Editing an antibody Fv against a DUF6894 protein

A loop aspartate, flanked by hydrophobic strand residues, marks the site addressed here on a DUF6894 domain-containing protein from Methylobacteriaceae. All structures and outcomes below are computed rather than measured, and real binding may differ.

Target sequence: MPRFYFDVHDGVDICDEVGRELPDRAAVREEALGVAIKLLAAEAAEAKEMTLILTVRDQSGATPLKIRLVSQIEEG

Starting Fv: VH: QVQLVQSGAEVKKPGASVKVSCKAFGYTFTDHNIHWVRQAPGQGLEWVGWIDPDDGDTNYAQKFQGRVTMTRDTSISTAYMELSRLRSDDTAVYYCARAMQFTQAFLIWGQGTMVTVSS VL: DIQMTQSPSSVSASVGDRVTIACRASESTDKPPNWYQQRPGKAPQLLIYADDMLFSGVPSRFSGSGSGTDFTLTINSLQPEDFATYYCQQFYNGITTFGGGTKLEIK

Predicted structure:
């Protein structure tokens, strides 16, 4: 079963050295979106626009999927 | 390399104040909040508060309201925490730390500053 | 404010054991917790962020899980370097809260 690595950039680069075994691209997409939702649920303390990048990397080093999360809070 | 470097150990008498510094390296100082966390000997971690270096806005744990003041000097990329009216139970290692923006996990920690309050 | 209650406060275990540390939030916030390892005389080190994401260089014997108010850190097949103190942490409404810590000691 192919192994995929879920790298995160949240102001610093966090390399996934363990990875997850996932059977196909549909499973990769579903897993990545689940991770992204969980990361978005964390509260951003800073008032600035913030960007988190989730990059899925395969065993060859290719990146079949990237998810960019943007937190922008505007208060009246 | 991203790092936070703190001022040296301090010995203070009860009733005095202490001011600990935290100098940031390797990133844009104003882009990230600086948190302060202390740990009394043999005890757990205790959050003191944070400062936004961009505008100087602060948020303090309720326990420290009225005794703590956090400031910064953006020209030298340095944050400060001042604790007044010291008492013996303020004896602790004081850490500065930078949280990751989304997860608010503390990845980058200073080396810690021991503050000893004794008569 | 949210309070984080860790249990147990200490545990004795042997190399090779499986250990589970619990952290309970006083109310549900939908905010995933973070976990730290602290060796004596050192600053805490990030172990797990956002409930179950391992930080770089953290061995796969560490895992996090949970939902709602109940979160766990599990260490499978303890190694000598795992004897340390562990903290959970949550950020909610501008405030950081740490659990009371769990000291893991060699049996």
């Amino acid at each position: 079963m192919p192994r995929f690595y879920f790298d995160v950039h949240d102001g610093v680069d966090i390399c996934d050295e363990v990875g997850r075994e996932l059977p196909d691209r549909a499973a990769v997409r579903e897993e990545a979106l689940g991770v992204a939702i969980k990361l978005l649920a964390a509260e951003a303390a800073e008032a600035k626009e913030m960007t988190l990048i989730l990059t899925v990397r395969d065993q060859s080093g290719a990146t079949p999927l990237k998810i960019r999360l943007v937190s922008q809070i505007e208060e009246g | 390399q991203v790092q936070l470097v703190q001022s040296g150990a301090e010995v203070k008498k009860p009733g005095a104040s202490v001011k600990v510094s935290c100098k940031a390296f390797g990133y844009t100082f104003t882009d990230h909040n600086i948190h302060w966390v202390r740990q009394a000997p043999g005890q757990g971690l205790e959050w003191v508060g944070w400062i936004d270096p961009d505008d100087g806005d602060t948020n303090y744990a309720q326990k420290f309201q009225g005794r703590v003041t956090m400031t910064r000097d953006t020209s030298i990329s340095t944050a400060y925490m001042e604790l007044s009216r010291l008492r013996s139970d303020d004896t602790a290692v004081y850490y500065c730390a930078r949280a990751m923006q989304f997860t608010q996990a503390f990845l980058i920690w200073g080396q810690g500053t021991m503050v000893t309050v004794s008569s | 404010d949210i309070q984080m209650t860790q249990s147990p406060s200490s545990v004795s275990a042997s190399v090779g054991d499986r250990v589970t540390i619990a952290c309970r939030a006083s109310e549900s916030t939908d905010k995933p917790p973070n976990w730290y390892q602290q060796r004596p005389g050192k600053a805490p080190q990030l172990l797990i962020y956002a409930d179950d994401m391992l930080f770089s260089g953290v061995p796969s014997r560490f895992s996090g899980s949970g939902s709602g108010t109940d979160f766990t850190l599990t260490i499978n097949s303890l190694q000598p370097e795992d004897f340390a103190t562990y903290y959970c942490q949550q950020f909610y409404n501008g405030i950081t809260t740490f659990g009371g810590g769990t000291k893991l000691e060699i049996k």

Numbering is sequential along each chain. Binder residues are marked heavy or light, and all others belong to the target.

The aspartate, Asp10, makes hydrogen bonds with the backbone of CDR-H3. From that loop, heavy Phe102 rests against Met50, Leu52 and Leu69, while heavy Met100 covers Val12 and Ile14. Light Tyr49 lies on Val8, Ile14 and Leu39. Salt bridges join heavy Asp52 to Lys48 and light Asp52 to Lys38. This design is the current lead, and each round is built on and compared with the lead of the moment.

In round 1, incorporating heavy Asn33His, light Leu54Asn and light Ser56Met is predicted to reduce affinity sharply. In the lead, heavy Asn33 has a backbone hydrogen bond with Glu46, light Leu54 grazes Ile14 and Val18, and light Ser56 bonds to the Cys15 backbone. Methionine lacks the hydroxyl for that last bond, but the variant cannot be placed reliably, so the cause is uncertain.

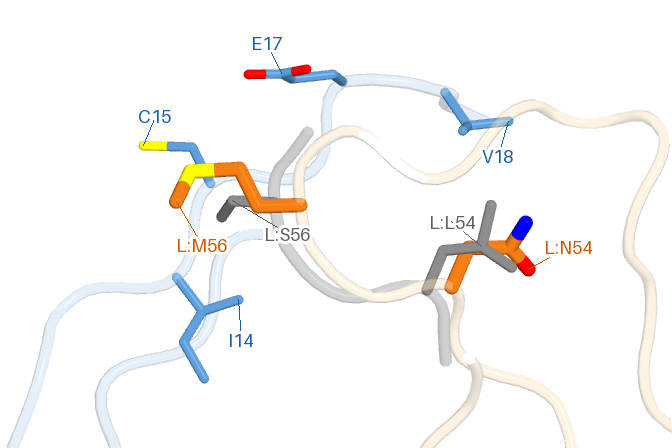
Light Ser56Met and Leu54Asn near Ile14, Cys15, Glu17 and Val18, with old side chains gray, new ones orange and target residues blue. Only one of the repeated predictions is pictured each time, with dashes for its possible hydrogen bonds; a bond that most other predictions lack is treated as absent in the text.

Carrying heavy Phe102Ile and light Ser56Tyr, the round 2 binder is expected to attach far less firmly. No dependable structure emerges. Isoleucine may fill the hydrophobic patch around Leu52 less well than a flat ring, and tyrosine may be too long to bond with Cys15.

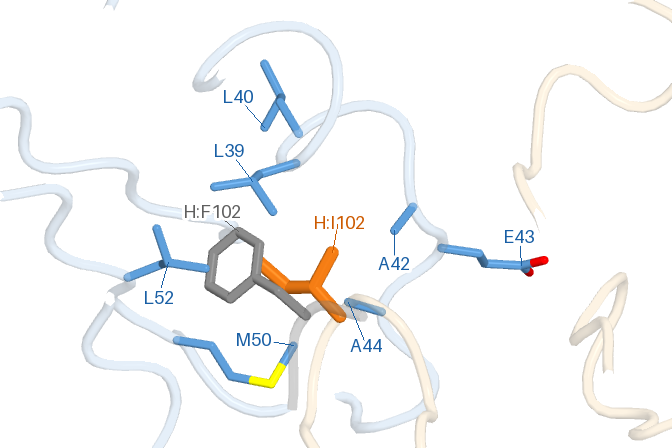
Heavy Phe102Ile, overlaid on the lead's pose, near Leu40, Glu43, Met50 and Leu52.

The round 3 binder, with heavy Asp54Arg and Phe102Ser, should by prediction bind less avidly than the current lead. Its placement is uncertain, but serine offers the hydrophobic patch little, and arginine brings positive charge to a position that lay against Lys48.

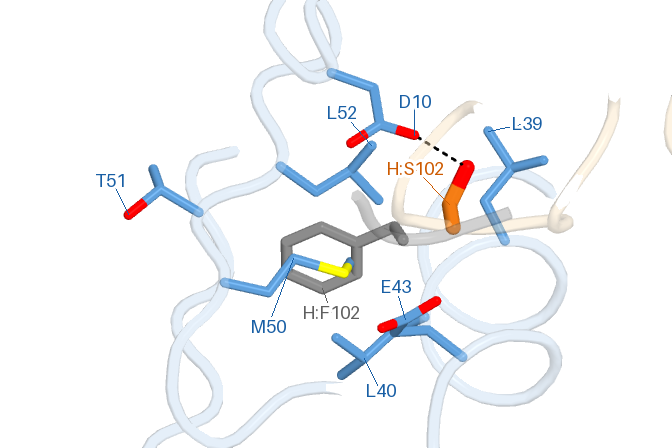
Heavy Phe102Ser near Asp10, Met50, Thr51 and Leu52.

In round 4, heavy Asp31Tyr, Asn33Trp and Thr103His greatly lower predicted binding. The original residues respectively brush Lys48, contact Glu46 and bond through the backbone to Asp10. Bulky rings may crowd these polar contacts, though no reliable complex shows this.

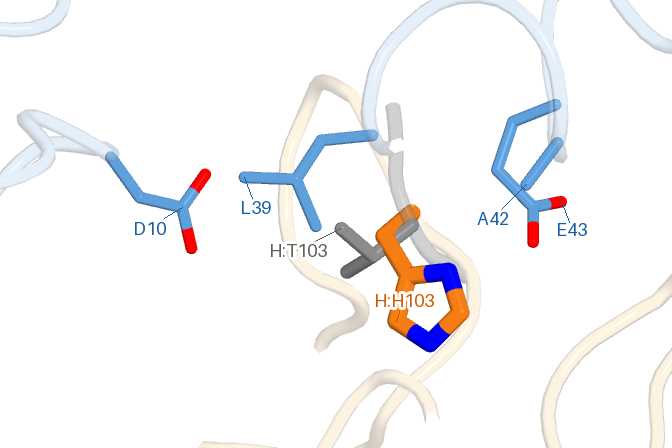
Heavy Thr103His near Asp10, Leu39, Ala42 and Glu43.

If heavy Arg98Leu, heavy Met100Lys and light Tyr92Asn are made, as in round 5, modelled binding is badly compromised. Heavy Arg98 and light Tyr92 only skim the target, whereas heavy Met100 lies over Asp10, Val12 and Ile14. Burying a charge on the hydrophobic pair is a plausible cost, but the variant's position is unresolved.

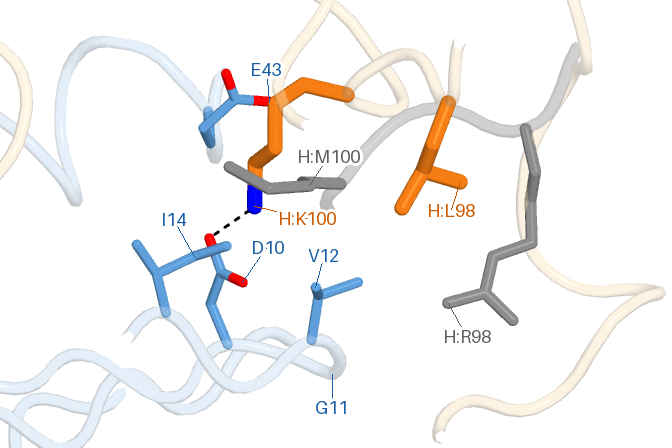
Heavy Met100Lys and Arg98Leu near Asp10, Gly11, Val12 and Ile14.

Incorporating heavy Phe106Pro and light Lys31Val in round 6 is predicted to boost affinity. Light Lys31 bonded to the Ala41 backbone, while valine only grazes that helix. Heavy position 106 has no lasting contact in either form. Elsewhere, heavy Gln101 gains a bond between its backbone and that of Asp10, and joins heavy His32 against Gly11, as some contacts with Glu46, Lys48 and Met50 lapse. Proline may reshape CDR-H3, although neither edit is isolated. Both pass into the current lead.

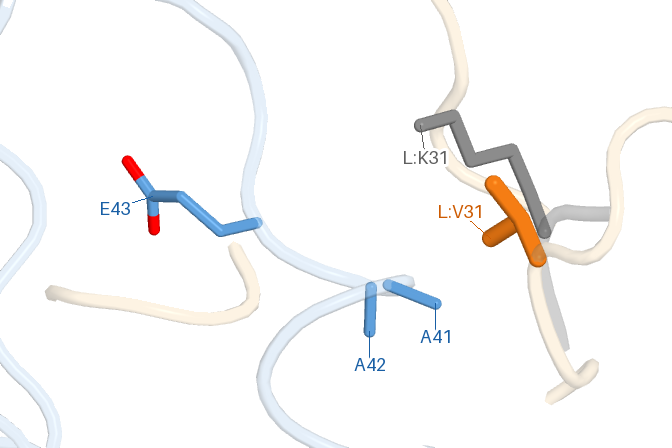
Light Lys31Val beside Ala41, Ala42 and Glu43.

Carrying heavy Asp52Trp and light Ser56Trp, the round 7 binder is expected to attach much less firmly. Heavy Trp52 touches Lys48 and Met50 but forfeits the salt bridge. Light Trp56 leans on Cys15 and bonds to Glu17, while the serine's bond to Cys15 and that of light Gly57 to Glu17 disappear. Extra surface apparently does not repay the lost polar pairings.

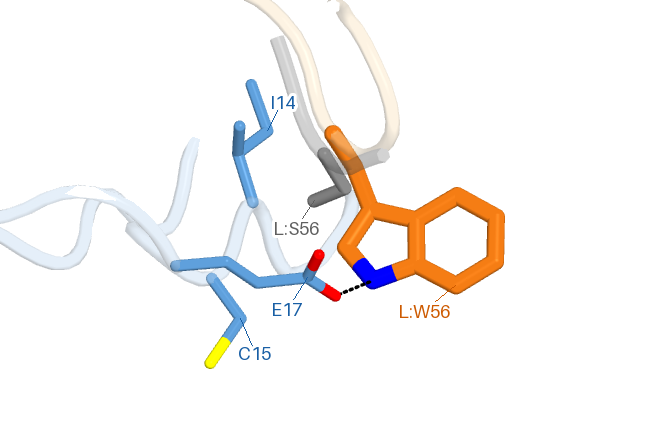
Light Ser56Trp beside Ile14, Cys15 and Glu17.

The round 8 binder, with heavy Gln101Pro and Gln104Gly, is predicted to bind more avidly than the current lead. Proline gives up the glutamine's hydrogen bonds to Asp10 and nestles against Asp10 and Gly11. Heavy position 104 trades a faint touch on Glu46 for one on Ala44, and light Asp52 settles against Lys38. Rigid proline and pliable glycine may together suit the loop's bound shape. Both edits are kept.

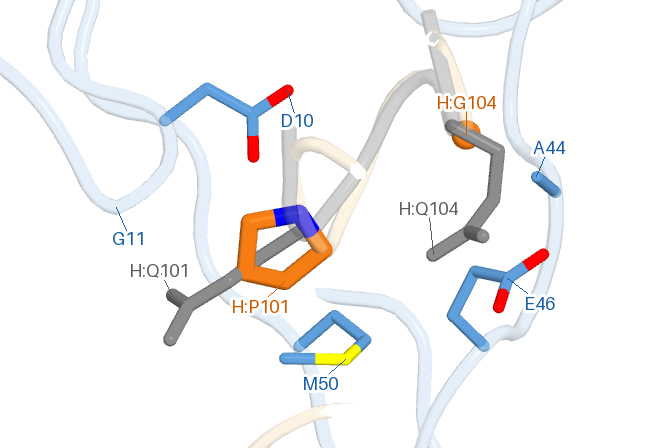
Heavy Gln101Pro and Gln104Gly near Asp10, Gly11, Ala44 and Glu46.

In round 9, heavy Phe102Ile with light Tyr49Ile and Met53Asp lowers computed binding steeply. Heavy Phe102 now also reaches Leu40 and Glu43 in the lead, light Tyr49 covers Ile14 and Leu39, and light Met53 lies along Val35 and Lys38. The variant finds no convincing fit, perhaps because each edit removes hydrophobic surface.

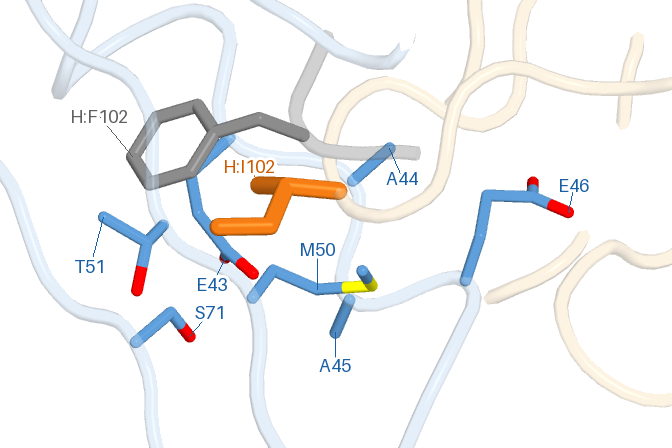
Heavy Phe102Ile, overlaid on the lead's pose, near Glu43, Ala44, Met50 and Thr51.

If heavy Pro101Gln and light Phe91Tyr are made, as in round 10, predicted binding suffers greatly. Light Tyr91 rests on Ala44 and Glu46 just as phenylalanine did. The restored glutamine regains a backbone bond to Asp10 but leaves Gly11 for Met50, and heavy Thr103 loses a hydrogen bond to Asp10. These shifts suggest that removing proline is the costlier edit.

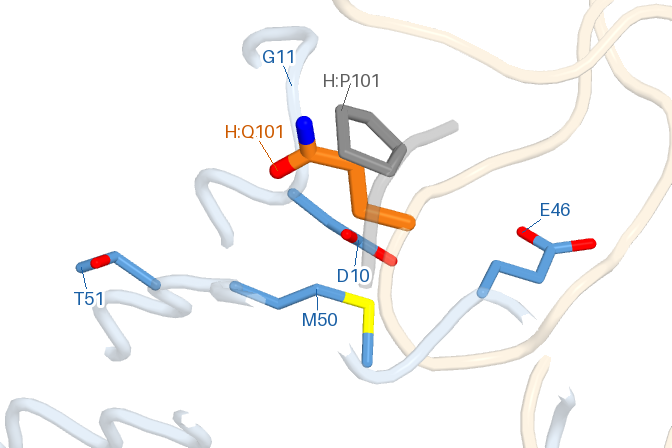
Heavy Pro101Gln near Asp10, Gly11 and Met50.

Incorporating heavy Arg98Lys, Phe102Trp and Leu107Thr in round 11 is expected to reduce affinity severely. Tryptophan still occupies the hydrophobic patch but loses the backbone bonds to Asp10 and Ala44, and its neighbours shed contacts with Asp10 and Gly11. Threonine lets go of Val12, which lysine merely brushes. The larger ring may push the loop out of register.

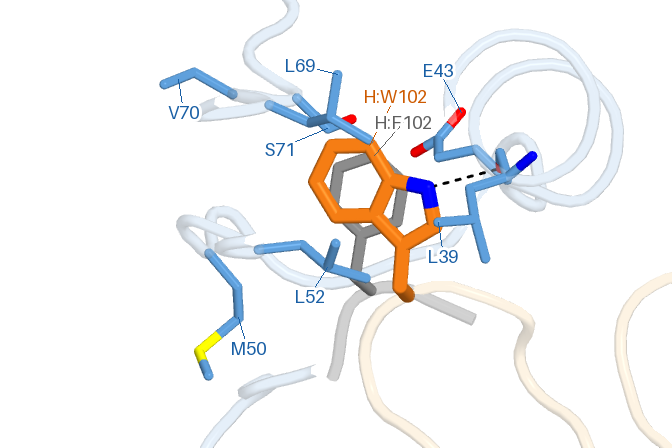
Heavy Phe102Trp among Met50, Leu52, Leu69, Val70 and Ser71.

Carrying heavy Asp31Pro and light Tyr49His, the round 12 binder is modelled to attach far less firmly. Heavy Asp31 has no persistent contact, while light Tyr49 covers Ile14 and Leu39. A smaller, more polar ring may cover them poorly, or proline may distort CDR-H1; the structure is too uncertain to decide.

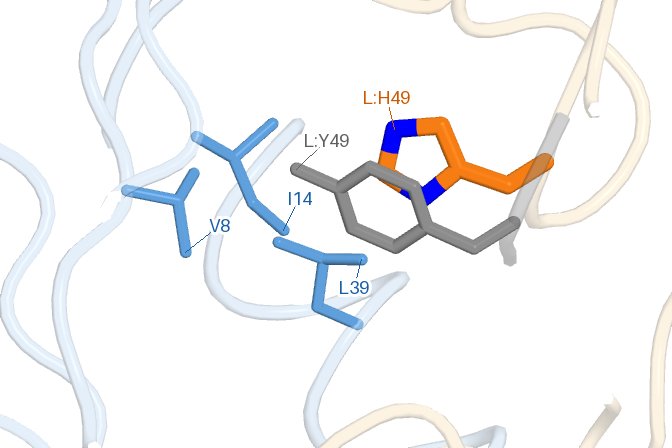
Light Tyr49His near Val8, Ile14 and Leu39.

The round 13 binder, with heavy Leu107Ile and light Phe91Tyr, should by prediction bind about as avidly as the current lead. Isoleucine meets Val12 more faintly than leucine, and tyrosine loses steady contact with Ala44 and Glu46. These contacts do not explain the level result, and the lead stays unchanged.

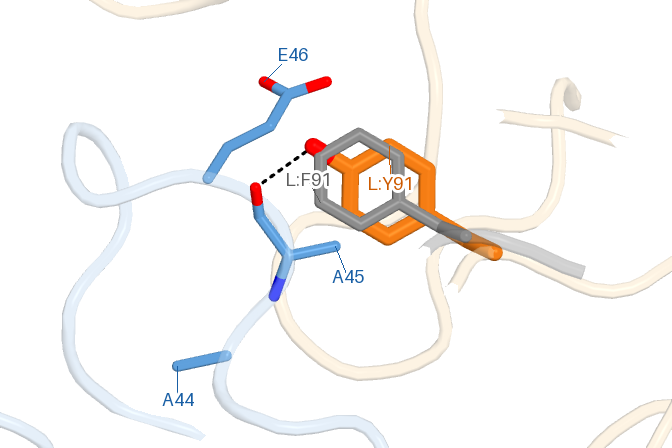
Light Phe91Tyr near Ala44, Ala45 and Glu46.

In round 14, light Pro32Thr and Tyr49Arg greatly lower predicted binding. The proline sat on Ala41 and Ala42, and the tyrosine on Ile14 and Leu39. Polar replacements probably suit these nonpolar surfaces poorly, though no trustworthy pose confirms it.

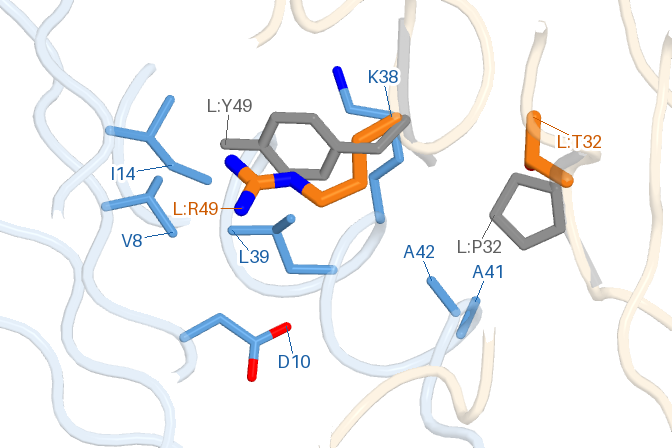
Light Tyr49Arg and Pro32Thr, overlaid on the lead's pose, near Ile14, Leu39, Ala41 and Ala42.

If heavy Pro101Asn and light Phe55Trp are made, as in round 15, computed binding is much weakened. Asparagine may loosen the loop where proline met Asp10 and Gly11, and tryptophan may overfill the phenylalanine's place on Ile14. The new contacts cannot be established.

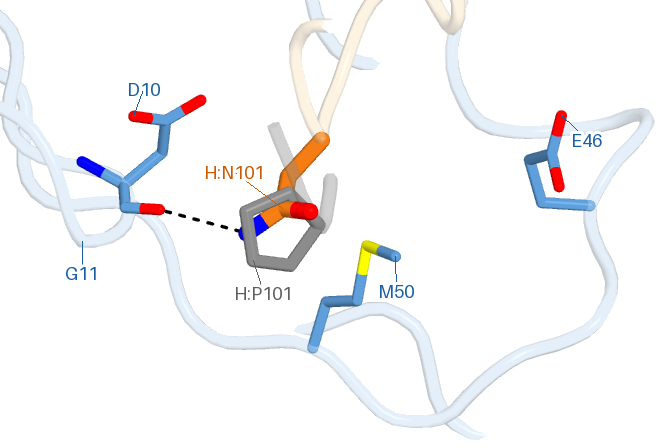
Heavy Pro101Asn near Asp10, Gly11, Glu46 and Met50.

Incorporating heavy Gly104Tyr and light Ser56Ile in round 16 is predicted to cut affinity sharply. Tyrosine adds bulk where glycine skimmed Ala44, and isoleucine has no hydroxyl for Cys15. Either could explain why the variant has no clear placement.

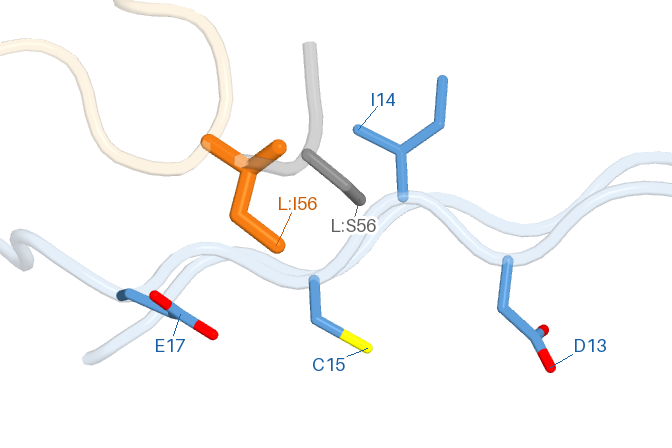
Light Ser56Ile near Asp13, Ile14, Cys15 and Glu17.

Carrying heavy Asp57Lys, light Pro33Val and light Phe91Tyr, the round 17 binder is expected to attach more firmly. Light Tyr91 keeps the ring's contacts with Ala44 and Glu46 and adds a hydrogen bond to Glu46, which heavy Trp50 now also touches. The other edited positions have no lasting target contact before or after. Because the same tyrosine made no such bond in rounds 10 and 13, its companions may help position it. All three edits are kept.

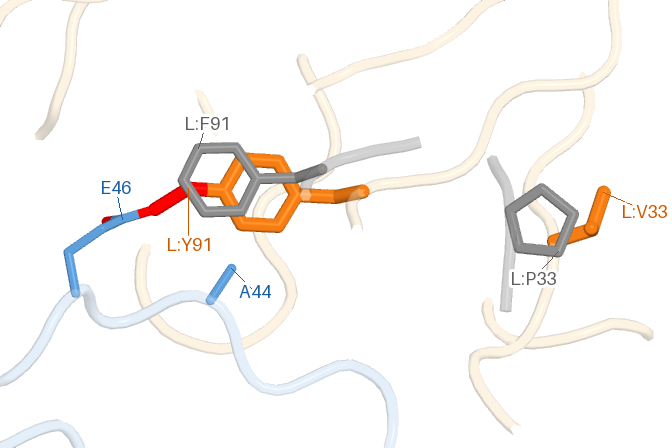
Light Phe91Tyr and Pro33Val with Ala44 and Glu46.

This last design is the best overall, with predicted binding far better than at the start. It carries heavy Asp57Lys, Gln101Pro, Gln104Gly and Phe106Pro, and light Lys31Val, Pro33Val and Phe91Tyr.

Final Fv: VH: QVQLVQSGAEVKKPGASVKVSCKAFGYTFTDHNIHWVRQAPGQGLEWVGWIDPDDGKTNYAQKFQGRVTMTRDTSISTAYMELSRLRSDDTAVYYCARAMPFTGAPLIWGQGTMVTVSS VL: DIQMTQSPSSVSASVGDRVTIACRASESTDVPVNWYQQRPGKAPQLLIYADDMLFSGVPSRFSGSGSGTDFTLTINSLQPEDFATYYCQQYYNGITTFGGGTKLEIK

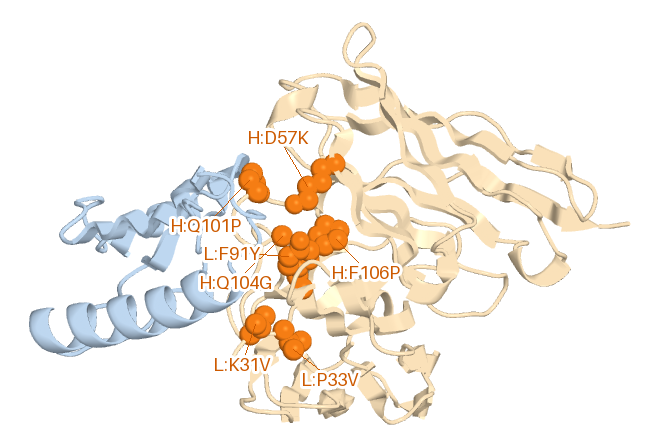
The final complex, with the target pale blue, the binder pale orange and side chains that differ from the start as orange spheres.

Against this target, the predictions favor a CDR-H3 that presents its backbone and the heavy Thr103 hydroxyl to Asp10, with heavy Phe102 on the patch around Leu52 and heavy Met100 over Val12 and Ile14. Prolines at heavy 101 and 106 and glycine at heavy 104 appear to support that shape. In the light chain, they favor aromatic Tyr49 and Phe55 on the target's Ile14, and a small hydroxyl at light 56 for the Cys15 backbone. At the rim, they favor an aspartate from each chain for Lys38 and Lys48, and light Tyr91 when its surroundings let it bond to Glu46. They disfavor resizing the ring at heavy 102, putting charge on hydrophobic surfaces and replacing small polar contacts with bulk, although each of these changes was tested only alongside others.